# A minibinder for a Burkholderiales thermonuclease family protein

The target is a thermonuclease family protein from Burkholderiales.

Target sequence: MTKKAWLLAFLLSSAAYGEPCLVVGLADGDTVTARCGPPGAYRQVKVRLAEIDAPEKKQPFGHRSRQALADLCFRRSARLRVVTSDRYGRAVARVECGGVDANAEMVRRGMAWAYTKYQTDSRLTQLEAQARARGAGLWADRSPQPPWEWRQKARRR

Starting binder: MKIKISEEDLLKILEAIFPGEAFEKVKEWLKGEGKEAFKETLEKIRNSKDVDEAHTALFKLYSKIEQDIEFEDDDDEAFLYAEPALLAAIR

Here is the predicted structure of the unmutated complex.
Amino acid sequence: MTKKAWLLAFLLSSAAYGEPCLVVGLADGDTVTARCGPPGAYRQVKVRLAEIDAPEKKQPFGHRSRQALADLCFRRSARLRVVTSDRYGRAVARVECGGVDANAEMVRRGMAWAYTKYQTDSRLTQLEAQARARGAGLWADRSPQPPWEWRQKARRR
Amino acid sequence: MKIKISEEDLLKILEAIFPGEAFEKVKEWLKGEGKEAFKETLEKIRNSKDVDEAHTALFKLYSKIEQDIEFEDDDDEAFLYAEPALLAAIR
Repeated sequence: MTKKAWLLAFLLSSAAYGEPCLVVGLADGDTVTARCGPPGAYRQVKVRLAEIDAPEKKQPFGHRSRQALADLCFRRSARLRVVTSDRYGRAVARVECGGVDANAEMVRRGMAWAYTKYQTDSRLTQLEAQARARGAGLWADRSPQPPWEWRQKARRR
Repeated sequence: MKIKISEEDLLKILEAIFPGEAFEKVKEWLKGEGKEAFKETLEKIRNSKDVDEAHTALFKLYSKIEQDIEFEDDDDEAFLYAEPALLAAIR
């Protein structure tokens, strides 16, 4: 790989991270579609909110969780801090909508679990504990089913 | 600002989001429990100050349809068809 190829890839990544985005769709409470880039050169980016795990759309509470993220982000200016890409081609990112840290706010409101195999932001775990103590959102239910258990059952079906 | 949109326009937007047999289920839903939600959405779009508010009202209707109707196929990206359909309807 030549230095030119590396520089081109780096520049494209920098432009995507520094450009304004608009949230134009949501699949569930941790997955959005963003339209990024300057007028005339828009790209659609499928974004997975890093370090949280929301109920799947068809899972109990899934529509409520998606609506909460929509209230924060839908048709709002967004800034992405991309951490990585996943095997589905999604940008895994912290997402700021209208100046609000959406990943953290979803957990704070009890709309998603603080979750990742390799969680690096202990603040999210603290926000979840606080949401549980308040009975916020998901935590009004004593035993809400986590999405990773829901997905395991979905694979068997 | 007022957006000029008819009942027929909103139906076309919903058909773009829920095509084919899914739209037949939507039409049945609109004759009953969805009737008020449709009327409220139409008025909210008409009274929206900009296109973003119109899209937000439409997203809420879309979400209610998904909650109230069980579809055989699940297309997590179906709502992405809403914007071009809405823009075509209000031009």

No experiment stands behind these structures or binding outcomes; all are computed predictions.

## Helix 4, the acidic loop and helix 1

What happens to binding if the binder takes E66K and D74W? It is predicted to get far weaker. Binder E66 forms salt bridges with target K57 and R66, and binder D74 also pairs with K57. The variant has no reliable placement, plausibly because a positive charge and a bulky ring replace two acids facing a basic patch.

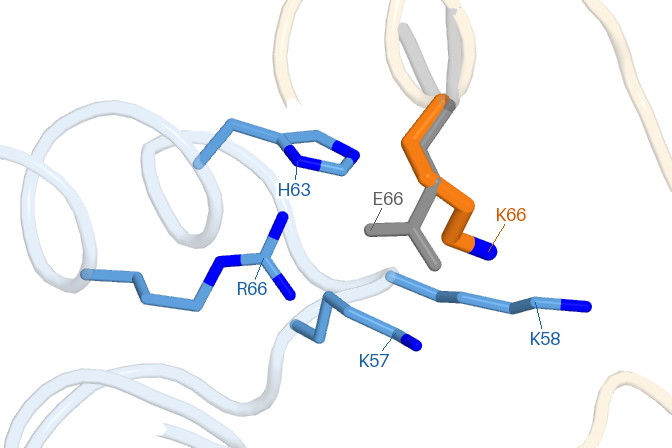
E66K overlaid on the earlier pose near target K57, K58, H63 and R66, with the old side chain gray, the new one orange and target residues blue. Each close-up shows one of several predicted models, with close polar atoms joined by dashes; the discussion ignores those that don't recur across predictions.

Would a variant with E7K and L11E outcompete the starting design? Plausibly not; the predictions look evenly matched. Both positions lie in helix 1, without lasting target contact before or after. Elsewhere, binder K60 settles against target Q67 and binder D74 leaves target K58. Neither change is kept.

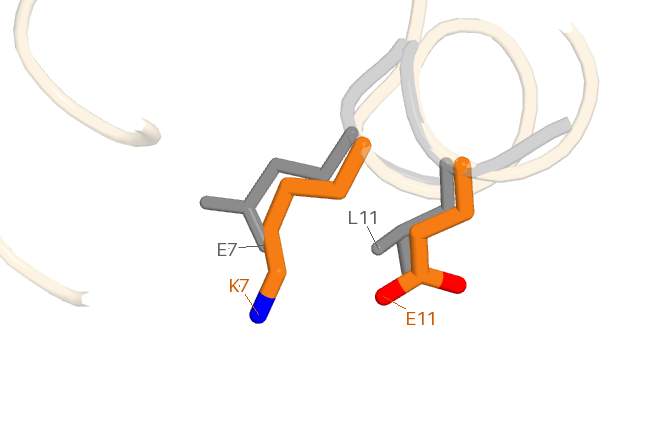
E7K and L11E, with no target residue close enough to draw.

Do H55D and D76L weaken or strengthen the binder's grip? They weaken the predicted grip greatly. Binder H55 rests against target F74 and R75, while loop residue D76 touches target A27 and pairs with K57. The variant cannot be placed with confidence; losing a packing surface and a salt bridge together may explain why.

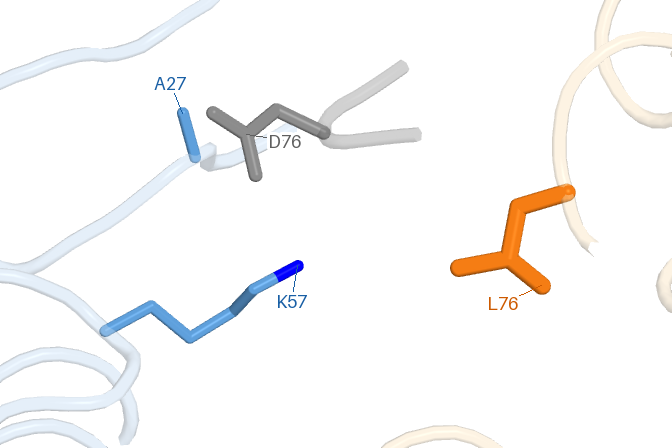
D76L overlaid on the earlier pose beside target A27 and K57.

## Contacts along helices 4 and 5

If D52W and E83Y go into the binder, is the complex more or less stable? Far less stable, by prediction. Binder D52 and E83 both form salt bridges with target R75, and E83 also reaches target R35. Neutral aromatic rings cannot replace those charges, which may be why no dependable complex emerges.

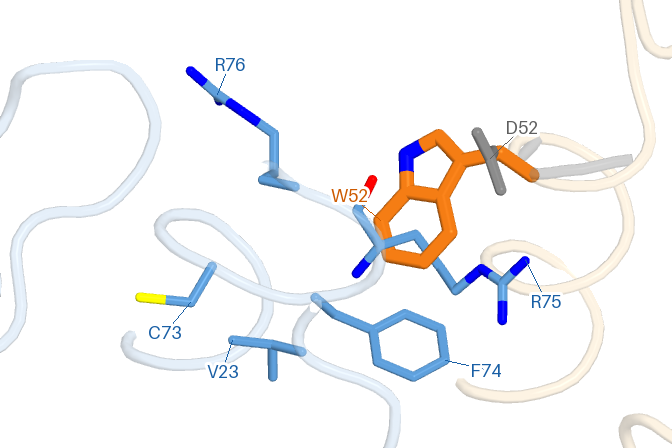
D52W overlaid on the earlier pose near target V23, C73, F74, R75 and R76.

Say we put E66L and Q67Y into the binder: gain, loss or no real change? A large predicted loss. Leucine cannot make the salt bridges from position 66 to target K57 and R66, and tyrosine adds bulk where binder Q67 meets target H63. Either could matter, and the new contacts are uncertain.

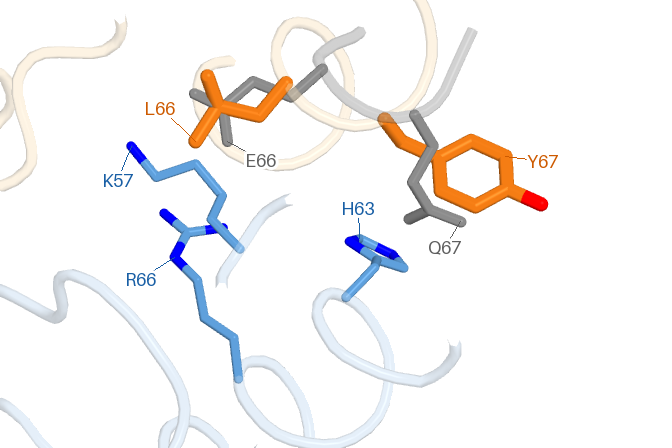
E66L and Q67Y with target K57, H63 and R66.

What happens if we go with K60L and Y62P? Predicted binding gets much weaker. Binder K60 only grazes target Q67 and D71, as binder Y62 does target K57 and R66. Such light contacts hardly explain why the variant finds no clear seat, but proline lacks a backbone amide hydrogen and may disrupt helix 4.

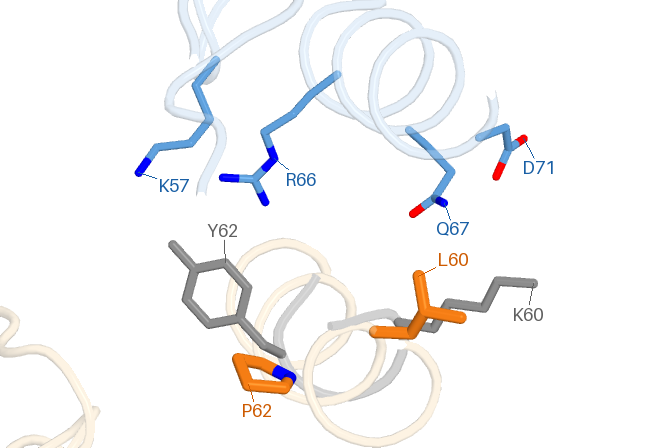
K60L and Y62P overlaid on the earlier pose near target K57, R66, Q67 and D71.

Would a variant with E66D and E77Q outcompete the starting design? No, it is expected to lose. The shorter binder D66 keeps its salt bridges and adds both a salt bridge and a backbone hydrogen bond to target K58. Binder position 77 trades a salt bridge with target K46 for a hydrogen bond to T33. Meanwhile, binder D76 switches from target K57 to K46, and binder S63 loses its hydrogen bond to target R66. The added contacts apparently do not repay those lost.

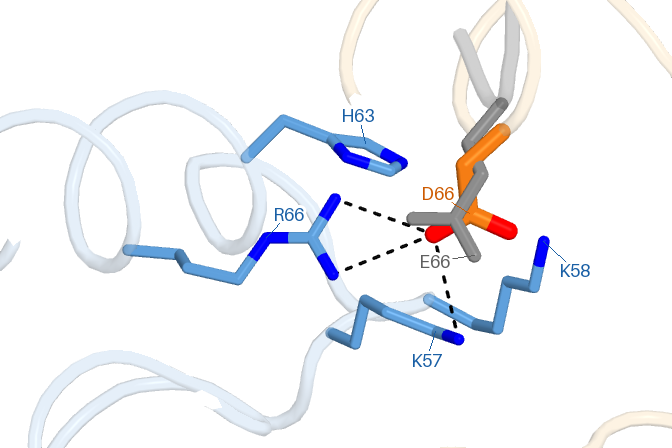
E66D with target K57, K58, H63 and R66.

Do E66M and E83D loosen or tighten the grip? They loosen it sharply in the model, leaving the binder's placement uncertain. Methionine removes the charge facing target K57 and R66. Aspartate keeps the charge at binder position 83 but may be too short to span target R35 and R75.

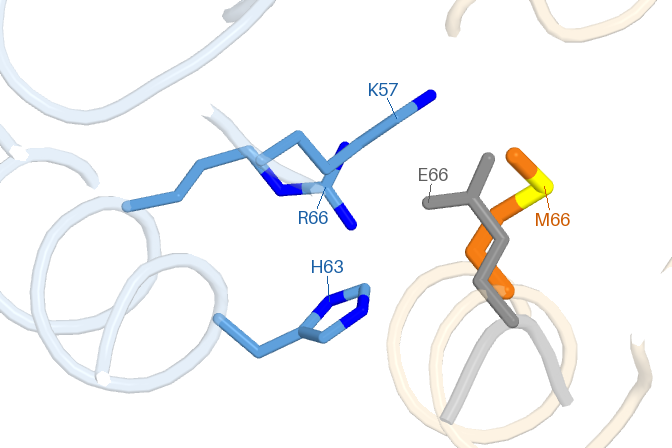
E66M overlaid on the earlier pose near target K57, H63 and R66.

With Y62R and L80A in the binder, is the complex more or less stable? It is predicted to be much less stable, with no trustworthy arrangement. Alanine removes most of the side chain that binder L80 lays against target V24 and T33. Arginine at binder position 62 may also be repelled by target K57 and R66.

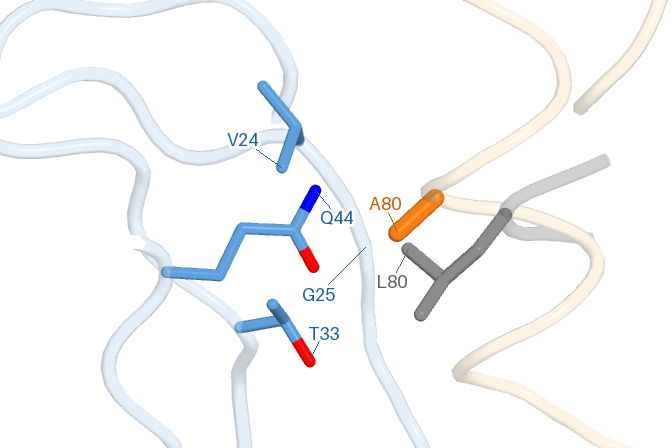
L80A with target V24, G25, T33 and Q44.

Say we introduce S63Q and D75E: gain, loss or neither? A large computed loss. Binder S63 hydrogen-bonds to target R66, and loop residue D75 just brushes target K57. Both side chains grow and may fit less well, though the variant's position is too uncertain to tell.

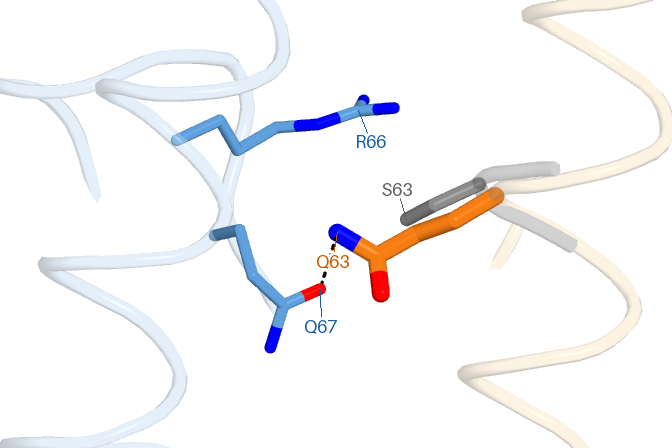
S63Q with target R66 and Q67.

## Around target F74

What happens to binding with H55M and L87K? It is predicted to improve greatly, and both changes are carried forward in the best design so far. Binder M55 lies against target F74 and R75, as histidine did, while position 87 in helix 5 has no persistent target contact in either form. Flexible, nonpolar methionine may suit the aromatic ring better, but the unchanged partners do not explain the gain, and neither change is tested alone.

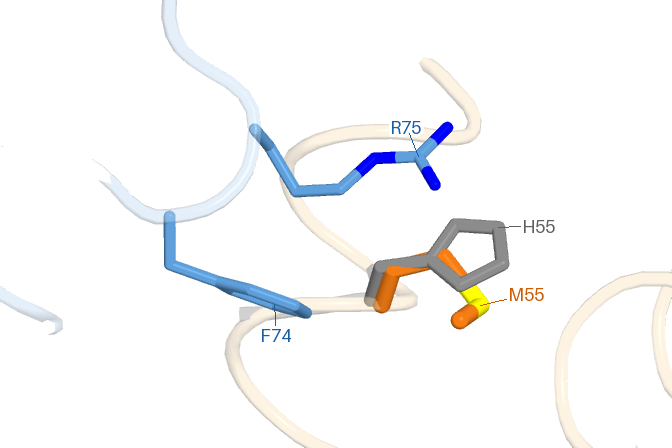
H55M with target F74 and R75.

Would adding D74E and F79W outcompete the best design so far? No, this variant is predicted to lose. The salt bridge from binder position 74 moves from target K57 to K58. Binder W79 keeps the contact with target F74 and adds a hydrogen bond to the backbone of V24. However, binder D76 comes away from target A27 and binder L80 from target V24, suggesting that the larger side chains displace their neighbours.

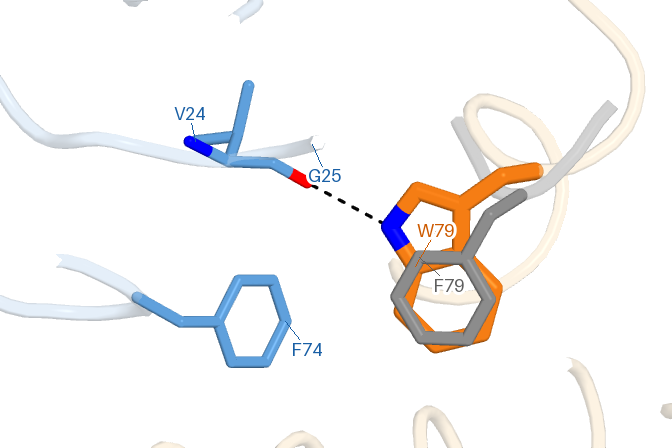
F79W with target V24, G25 and F74.

Do M55Y and Q67P weaken or strengthen the grip? They weaken it severely in the prediction, and no convincing bound arrangement remains. Tyrosine may be too bulky where binder M55 meets target F74 and R75. Proline removes the glutamine that touches target H63 and may distort helix 4.

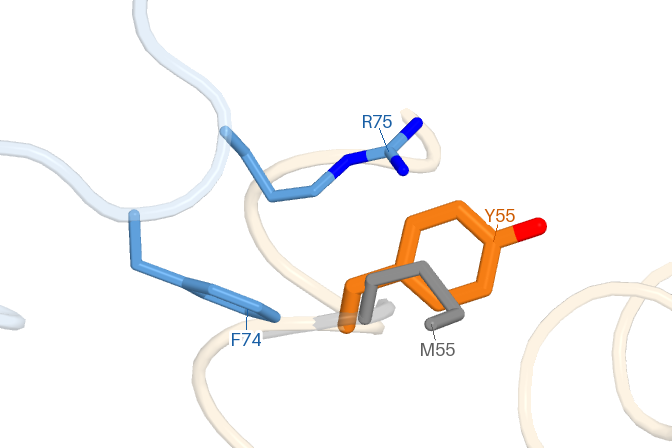
M55Y with target F74 and R75.

If D76E and F79S go in, is the complex more or less stable? Far less stable, as modelled. Binder position 76 gives up target A27 and K57 for a salt bridge with K46. Binder position 79 loses target F74 and only skims G25, so the small, polar serine probably leaves a hydrophobic surface uncovered.

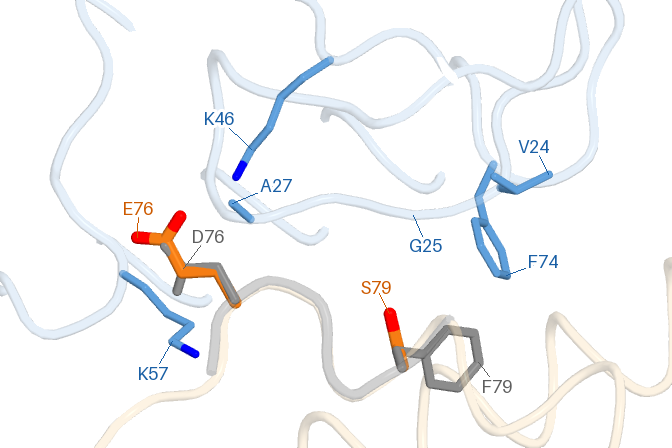
D76E and F79S with target V24, G25, A27, K46, K57 and F74.

Say we build in D52E and F59Q: gain, loss or no real change? A large predicted loss. Binder E52 keeps the salt bridge to target R75 but no longer nestles against it. Binder F59 spans target L26, R66, A70 and F74, whereas glutamine retains only F74 and adds a hydrogen bond to target Q67. That bond seems a poor exchange for broad nonpolar contact, although either change could contribute.

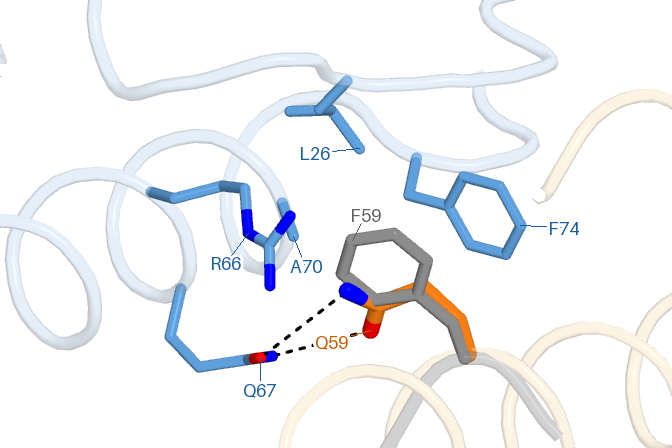
F59Q with target L26, R66, Q67, A70 and F74.

What happens if we go with S63M and F79Y? Predicted binding gets far weaker. Binder M63 leans on target R66 and Q67 but lacks serine's hydrogen bond, while binder Y79 still meets target F74. Binder Q67 gains a hydrogen bond to target H63, yet binder M55 loses target F74 and binder F59 loses target R66. Helix 4 may therefore sit less snugly.

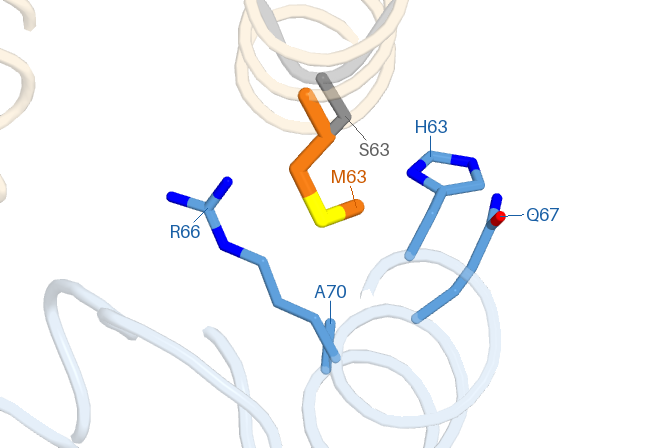
S63M with target H63, R66, Q67 and A70.

## Helix 5 and the periphery

Would a variant with L11E and Y81K outcompete the best design so far? Yes, it is predicted to, and both changes are kept. Neither position holds a contact with the target before or after, so contacts do not explain the gain. L11E made no clear difference alongside E7K, but that different setting cannot establish Y81K as the cause.

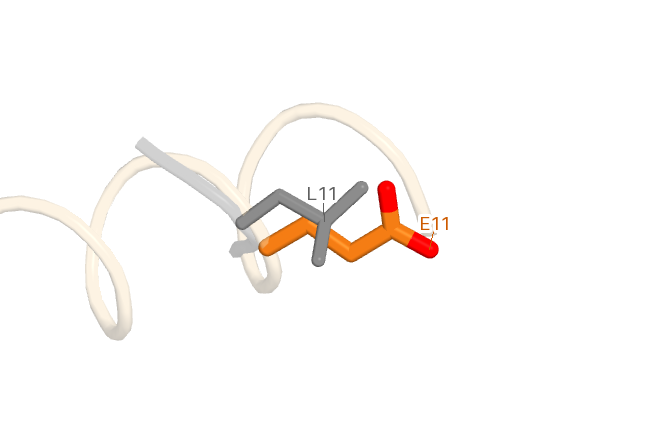
L11E, with no target residue close enough to draw.

Do K60Q and L80Y weaken or strengthen the grip? They weaken the modelled grip greatly. Binder position 60 only brushes target Q67 either way. At binder position 80, tyrosine leaves target V24 and T33 for Q44, suggesting that its ring does not fit where leucine sits.

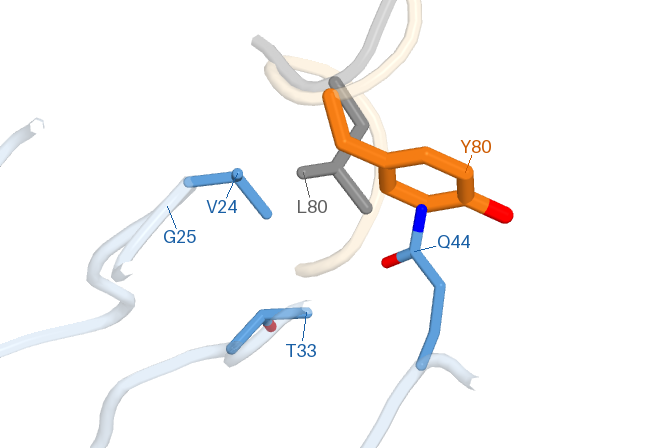
L80Y with target V24, G25, T33 and Q44.

## What the target's surface wants

The best design overall carries L11E, H55M, Y81K and L87K. It has a confidently modelled interface and is predicted to bind far better than the start.

Final binder: MKIKISEEDLEKILEAIFPGEAFEKVKEWLKGEGKEAFKETLEKIRNSKDVDEAMTALFKLYSKIEQDIEFEDDDDEAFLKAEPALKAAIR

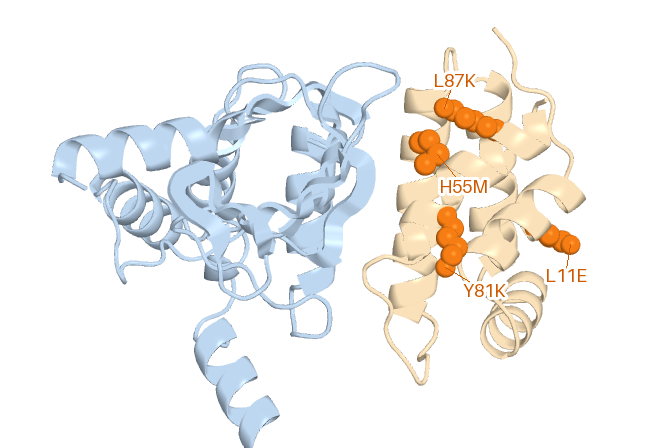
The final complex, with the target pale blue, the binder pale orange and the side chains changed by L11E, H55M, Y81K and L87K as orange spheres.

The predictions favor a nonpolar centre flanked by acids. Binder M55, F59 and F79 gather around target F74, and binder L80 covers target V24 and T33. On one flank, binder E66, D74 and D76 pair with target K57, and E66 also with target R66. On the other, binder D52 and E83 pair with target R75, and E83 also with target R35. The binder's small S63 hydrogen-bonds to target R66, and its Q67 rests against target H63.

Because the changes come in pairs, preferences at single positions are inferences. The predictions argue against removing the flanking acids, putting proline in helix 4, enlarging binder position 63, or resizing or adding polarity at 59, 79 and 80. Even swaps between aspartate and glutamate appear only in losing variants. Charged residues away from the interface, at binder positions 11, 81 and 87, accompany the predicted gains, though the contacts do not say why.